Varying an antibody against an ACB domain-containing protein

The surface this antibody Fv covered on its target, an ACB domain-containing protein, was mostly helical. It mixed hydrophobic and aromatic side chains with a polar loop that offered hydrogen bonds. Every effect on binding described here was predicted by computer, as was every structure, and none was measured.

Target sequence: MDEKELEIRFQEAVEIASKMSQSELPQDVQLRLYAYYKQATFGTINYNNSADFDLRNAFKTNAWMQISHLSIDEAKELYTEAIHEIANSKK

Starting Fv sequence: VH: QVQLVQSGAEVKKPGSSVKVSCKASGGTFSNYAFHWVRQAPGQGLEWMGGIDPLFRSIDYNQRFKGRVTITADESTSTAYMELSSLRSEDTAVYYCARLRRNATGFEYADYWGQGTLVTVSS VL: DIVMTQTPLSLSVTPGQPASISCRSSQSLEDSDGVSLLHWYLQKPGQSPQLLIYFASRRASGVPDRFSGSGSGTDFTLKISRVEAEDVGVYYCMQNLQVPDTFGQGTKLEIK

Co-folded model of the target and the binder:
Amino acid sequence: MDEKELEIRFQEAVEIASKMSQSELPQDVQLRLYAYYKQATFGTINYNNSADFDLRNAFKTNAWMQISHLSIDEAKELYTEAIHEIANSKK
Amino acid sequence: QVQLVQSGAEVKKPGSSVKVSCKASGGTFSNYAFHWVRQAPGQGLEWMGGIDPLFRSIDYNQRFKGRVTITADESTSTAYMELSSLRSEDTAVYYCARLRRNATGFEYADYWGQGTLVTVSS
Amino acid sequence: DIVMTQTPLSLSVTPGQPASISCRSSQSLEDSDGVSLLHWYLQKPGQSPQLLIYFASRRASGVPDRFSGSGSGTDFTLKISRVEAEDVGVYYCMQNLQVPDTFGQGTKLEIK
């Protein structure tokens, strides 16, 4: 029940995010959104399973690895909260 | 207001190099990626590469590997593209473009510079 | 490299009539979330390219609503509901799903 509710909220946040520009946000916020999204979608970085990630890019790798302690569900929650906060501040 | 102003036209000899600048205003420079696209006379658009200050990454079209160097100077809000070992077929207009990102990280070029004509002739 | 193929390469349109431009890619332009990384640009005579449509269907700021984009996967269309004189130029589709980014050949639109 709670896992289904989180998944619904996460997918709603992704839909909002797909229509939202992040380029005007501070770089640390942009990196954090990247890392949460990757962790929520793919789990902890694994060089053998990182289909859409350029593993030679140290800044992308480092941002994702810094939150590797988060579960997928924790990352979904944090991403969802961040997207809603940003969306509400733009209203 | 977003504006990308490029350096002026250049006439170069084969074998030399050219460095084109692209000064950006109307936003925080390091929040955007910058790409370079060229257009030979009467031809279509060809992507050369790009630099992303957020991820400190540089991508090149392998067609130009070894001849293109893309850099950026945050203190002057200026991106650069240098093309070495020039040939006559490098005669083209060179454009810089700024990339915007949505909150899932996908990018698209929202503004372009005015272009810089580089003519390579003997 | 992903090959982008536009049809037609040239069209001549009476003012007020619709126009439609097709762009086909050699492989799907959808990412894992279903977002199409396909964009449309207009290069007016003597000008640099300008963004019209991003992510297949979203109009850029300041672009008139007579421009619309549609499609998914490998098949995309740009439509102009009523062509105006200011729409003259070359239209390019472009993908940035895979490096290198690639453009279609361009479609020249003329008024007749």

Numbering runs sequentially along each chain. Antibody residues are marked VH or VL, and all others belong to the target.

Round 1 put glutamine in place of VH Asn31, which hydrogen-bonded to the backbone of Ser23 and Leu25. Predicted binding was reduced, and the start remained the running best. No reliable pose emerged, but the longer amide may have overshot those backbone partners.

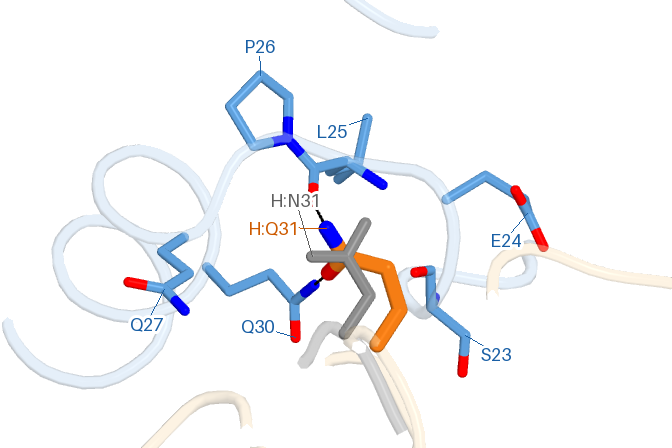
Glutamine (orange) in place of VH Asn31 (gray), with target residues Ser23 to Gln27 and Gln30 in blue. Dashes in these pictures mark polar contacts in a single prediction; only those that persist from model to model count as bonds in the text.

Round 2 combined glutamine in place of VH Thr104, which rested on Ala17 and Tyr37, with lysine in place of VL Arg58, which hydrogen-bonded to Ser18 and lay against it and Lys19. The pair ranked far lower. Without a dependable structure, neither change could be singled out.

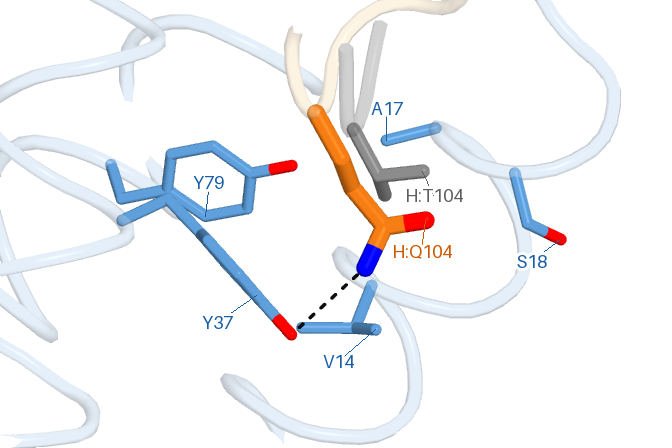
Glutamine in place of VH Thr104, near Val14, Ala17 and Tyr37.

Round 3 tried asparagine in place of VL Asp33, which touched and hydrogen-bonded to Tyr37. Predicted binding was improved, making this the running best. The asparagine kept Tyr37, met Phe10 and added hydrogen bonds to Gln11 and Thr41, while VL Asp31 and VH Phe106 also engaged Tyr37. An amide can donate hydrogen bonds as well as accept them, which probably suited this uncharged patch better than a carboxylate did.

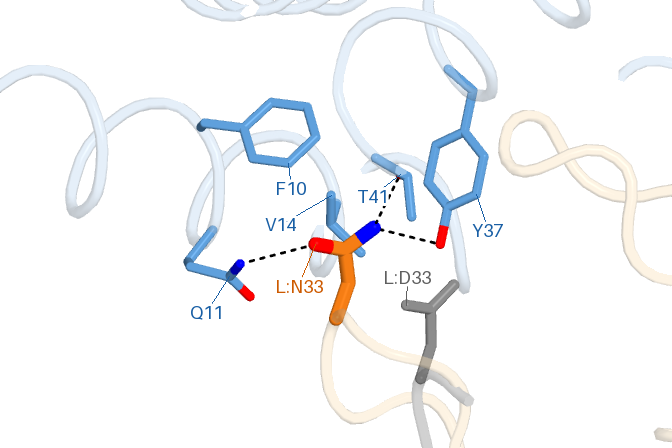
Asparagine in place of VL Asp33, with Phe10, Gln11, Tyr37 and Thr41.

Round 4 placed glutamine in place of VH Ala103, which nestled against Ala17 and Met20 and used its backbone to hydrogen-bond to theirs and to Tyr79. This was predicted to be strongly deleterious. The pose was uncertain, though such a close approach plausibly left no room for a long side chain.

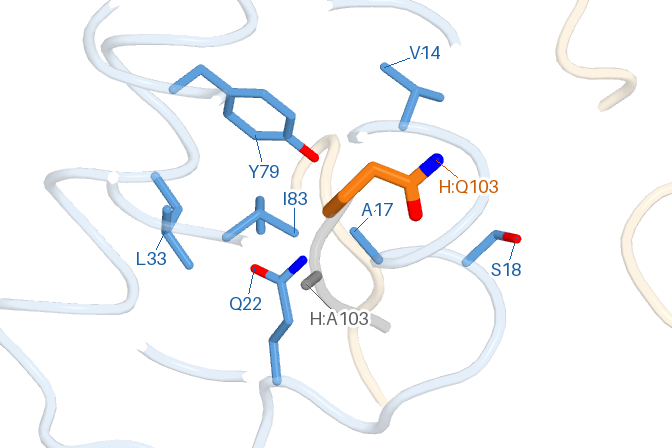
Glutamine in place of VH Ala103, among Ala17, Leu33, Tyr79 and Ile83.

Round 5 brought methionine in place of VH Phe55 and histidine in place of VH Asn102. The phenylalanine had lain against Leu31, Tyr34 and Lys60, and the asparagine had hydrogen-bonded to the Ser18 backbone. The variant ranked far worse and could not be placed with confidence. Losing either the flat ring or the compact amide might have been responsible.

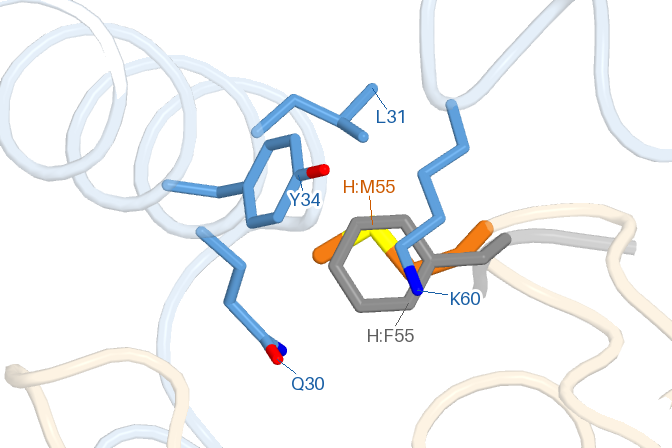
Methionine in place of VH Phe55, beside Leu31, Tyr34 and Lys60.

Round 6 put glycine in place of VH Arg100, which made a hydrogen bond to Ser21 and a salt bridge with Glu24. The change was predicted to improve binding and was carried forward. Glycine only grazed Ser23, but VH Thr28 now hydrogen-bonded to Glu24, and VH Asn31 regained a bond to the Leu25 backbone lost in round 3. Removing the bulky arginine may have let the neighboring antibody loop settle against the target.

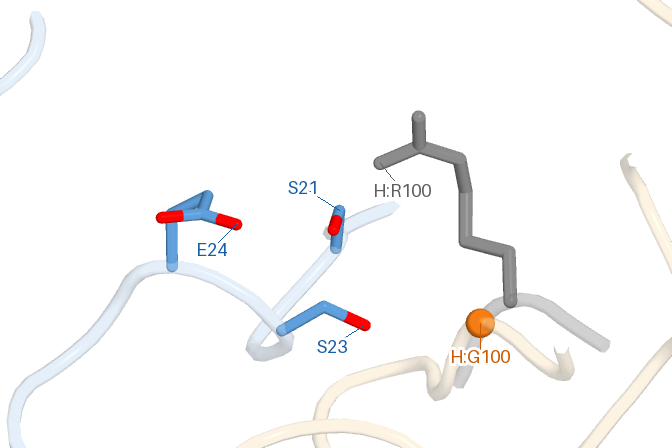
Glycine in place of VH Arg100, near Ser21, Ser23 and Glu24.

Round 7 tested alanine in place of VH Ser30, whose side chain and backbone both hydrogen-bonded to Gln27. Predicted binding was essentially unchanged, and serine stayed. The backbone bond survived, suggesting that the hydroxyl added little.

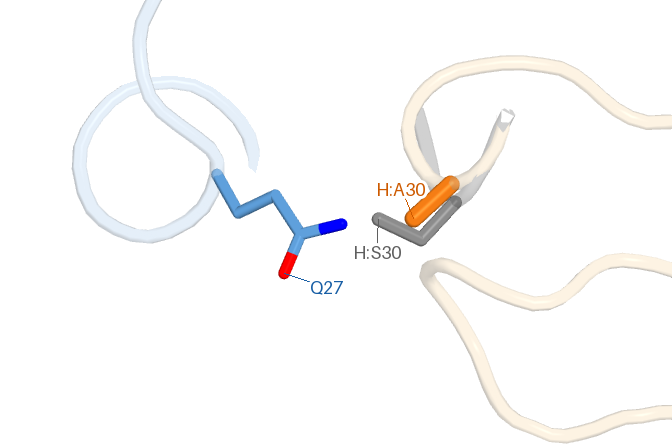
Alanine in place of VH Ser30, next to Gln27.

Round 8 paired tryptophan in place of VH Leu54, which sat against Gln27, Gln30 and Leu31, with methionine in place of VL Asp31, a hydrogen-bond partner of Tyr37. Together they were predicted to impair binding severely. There was no trustworthy pose to distinguish crowding by the large ring from loss of the hydrogen bond.

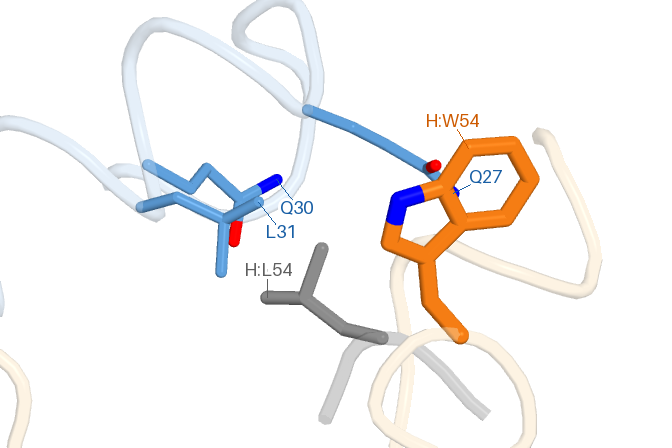
Tryptophan in place of VH Leu54, overlaid on the earlier pose with Gln27, Gln30 and Leu31.

Round 9 introduced methionine in place of VH Thr104 and valine in place of VL Arg58. The threonine still contacted Ala17 and Tyr37, and the arginine Ser18 and Lys19. This variant ranked higher and became the running best. Methionine spread across Val14, Ala17, Ser18 and Tyr37, whereas valine scarcely reached Lys19. Given round 2, this patch may prefer a flexible nonpolar chain to a polar one of similar length, although removing the positive charge at VL position 58 could also have helped.

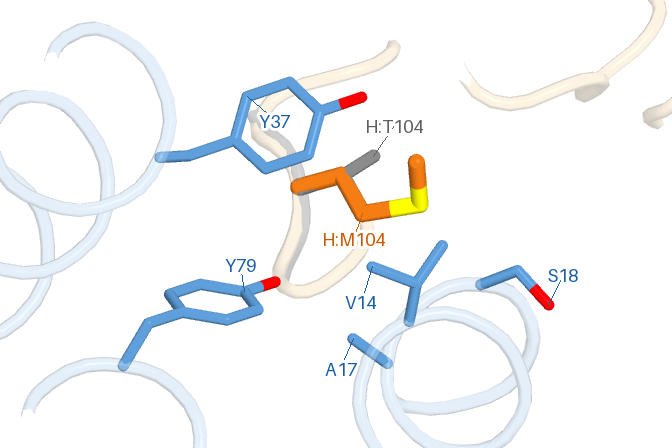
Methionine in place of VH Thr104, with Val14, Ala17, Ser18 and Tyr37.

Round 10 used serine in place of VH Phe55, the ring against Leu31, Tyr34 and Lys60, and histidine in place of VL Phe55, which only brushed Ser18. Predicted binding was greatly reduced. The serine contacted Phe59 instead, the histidine found no lasting partner, and VH Ser30 and VH Asn31 lost hydrogen bonds to Gln27. Uncovering the hydrophobic patch seemed the likelier cause, though the changes were not tested separately.

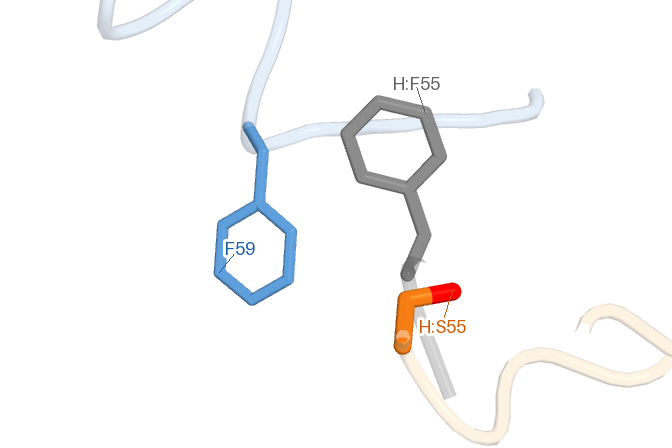
Serine in place of VH Phe55, near Phe59, with the old binder overlaid on the new pose.

Round 11 put lysine in place of VH Tyr108, which made only glancing contact with Ser21. It ranked far lower, with no convincing pose. So slight a contact did not explain the result; perhaps the ring supported the antibody's own loop.

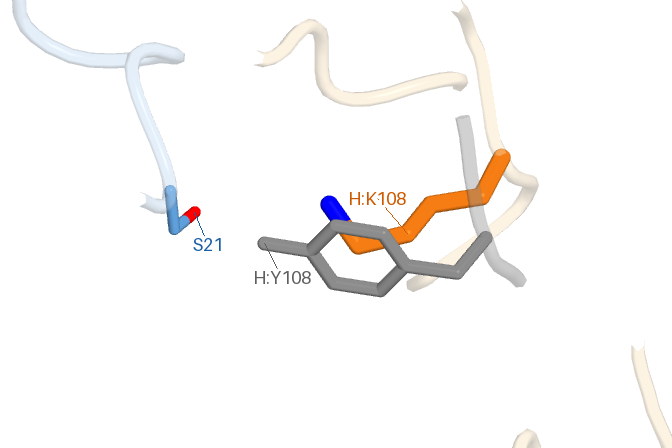
Lysine in place of VH Tyr108, near Ser21.

Round 12 joined valine in place of VH Phe55, still on its hydrophobic patch, with asparagine in place of VL Asp31, still bonded to Tyr37. The combination was predicted to be highly deleterious. Its structure was unreliable, but valine may have been too short to cover the patch, or the aspartate's charge may have mattered.

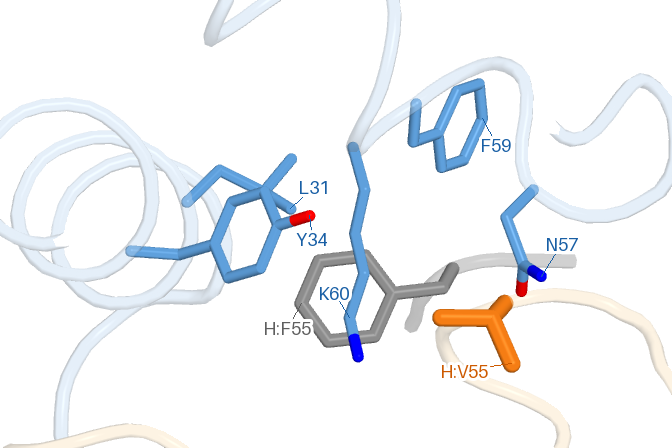
Valine in place of VH Phe55, with Leu31, Tyr34 and Lys60.

Round 13 tried tyrosine in place of VH Asn31, then hydrogen-bonded to Ser23, Leu25 and Gln27, and tryptophan in place of VH Phe55, against Leu31, Tyr34 and Lys60. The pair was predicted to be roughly neutral and was not kept. Tyrosine traded the hydrogen bonds for packing along Ser23 to Pro26, while tryptophan retained the old ring's partners and added Phe59. Both rings may have been tolerated, or a gain may have offset a loss.

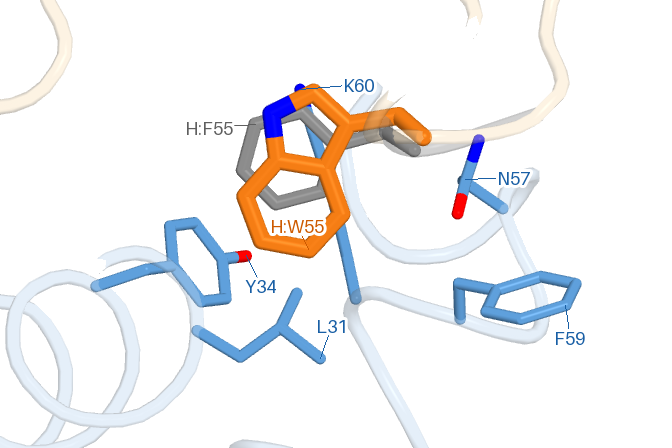
Tryptophan in place of VH Phe55, with Leu31, Tyr34, Phe59 and Lys60.

Round 14 tested glutamine in place of VH Asn102, which leaned on Ser18 and hydrogen-bonded to its backbone. Predicted binding was sharply reduced. No clear pose resulted, but this loop may have needed a short side chain there, which would also fit the histidine variant in round 5.

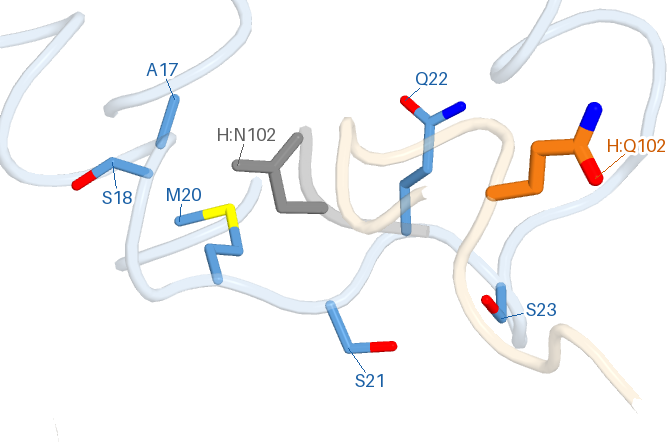
Glutamine in place of VH Asn102, overlaid on the earlier pose near Ser18, Met20 and Gln22.

Round 15 put leucine in place of VH Gly105, which lay just within reach of Gln22. The design ranked far worse. Leucine reached Tyr34, but VH Phe55 lost its own contact with that residue, so the new side chain may have displaced a more valuable interaction.

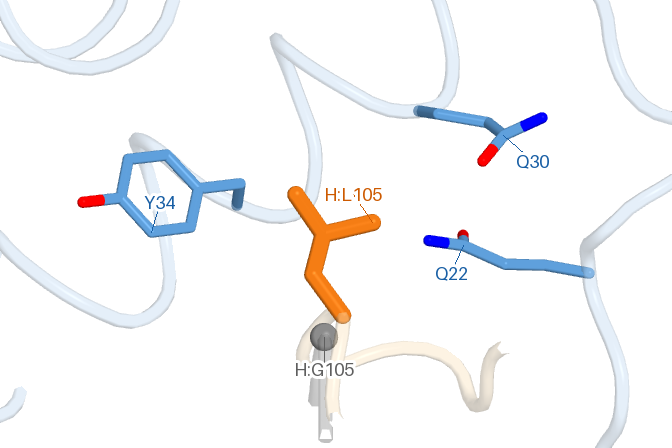
Leucine in place of VH Gly105, among Gln22, Gln30 and Tyr34.

Round 16 introduced tyrosine in place of VL Ser32, which skimmed Thr41 and Phe42. Predicted binding was about the same, and the running best stood. The ring packed against both residues, while a salt bridge between VH Asp59 and the target's Arg56 disappeared. The added packing may have been worth little, or been cancelled by that loss.

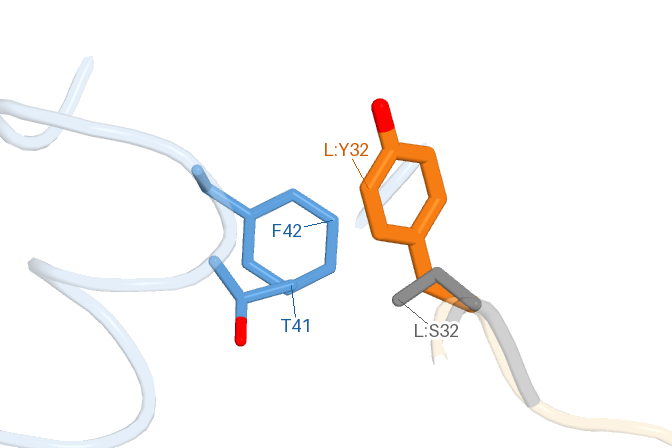
Tyrosine in place of VL Ser32, beside Thr41 and Phe42.

Round 17 combined aspartate in place of VH Asn31, bonded to Ser23, Leu25 and Gln27, with valine in place of VH Gly100, in faint contact with Ser23. These were predicted to impair binding greatly. Aspartate merely rested on Ser23, and valine on Ser21. Aspartate cannot donate hydrogen bonds to backbone carbonyls and, unlike tyrosine, offers little packing in return. That may have been the cost, or valine may have restored unwelcome bulk.

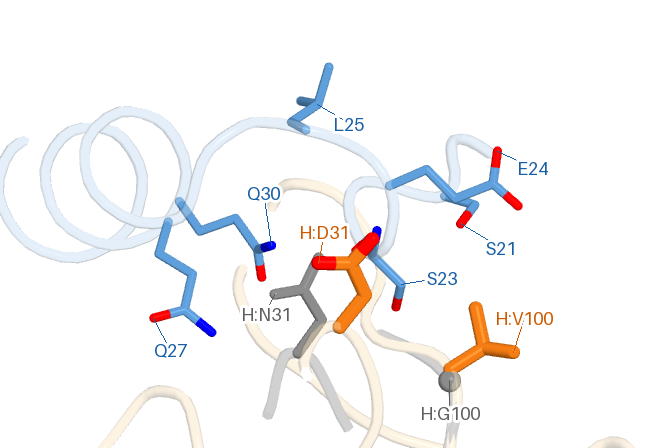
Aspartate in place of VH Asn31 and valine in place of VH Gly100, with Ser21, Ser23, Glu24, Leu25 and Gln27.

The overall best was the design from round 9, carrying VH Gly100, VH Met104, VL Asn33 and VL Val58. It ranked far higher than the start, and its interface was predicted with moderate confidence.

Final Fv sequence: VH: QVQLVQSGAEVKKPGSSVKVSCKASGGTFSNYAFHWVRQAPGQGLEWMGGIDPLFRSIDYNQRFKGRVTITADESTSTAYMELSSLRSEDTAVYYCARLGRNAMGFEYADYWGQGTLVTVSS VL: DIVMTQTPLSLSVTPGQPASISCRSSQSLEDSNGVSLLHWYLQKPGQSPQLLIYFASVRASGVPDRFSGSGSGTDFTLKISRVEAEDVGVYYCMQNLQVPDTFGQGTKLEIK

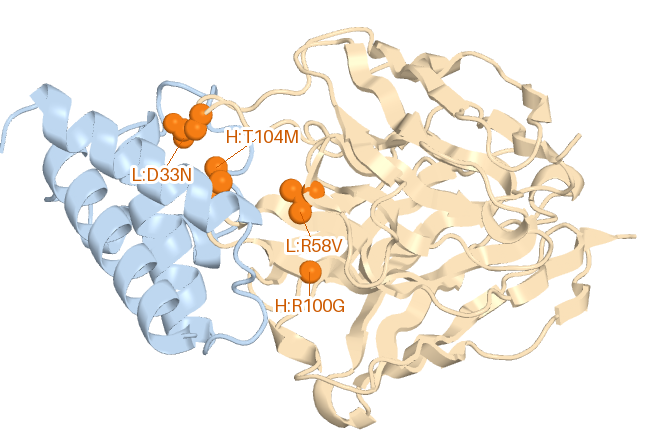
The final complex, with the target pale blue, the binder pale orange and side chains that differ from the start as orange spheres.

Against this target, the predictions favored a closely fitted VH loop along Ala17 to Gln22, with a short amide at VH 102, a small side chain at VH 103 and glycine at VH 100 and VH 105. Around Tyr37, they preferred a neutral amide at VL 33 and nonpolar methionine at VH 104, the latter tested only alongside valine at VL 58. The patch of Leu31, Tyr34 and Lys60 appeared to want an aromatic ring at VH 55, since every variant without one ranked far lower, though each carried a second change. Asparagine at VH 31 suited the exposed backbone of the target's loop.

The predictions argued against enlarging VH 102, VH 103 or VH 105, and against lysine in place of VH Tyr108, however little that ring touched the target. Extra contact alone was a poor guide: added packing at VL 32 left predicted binding unchanged, while giving up the salt-bridging arginine at VH 100 improved it.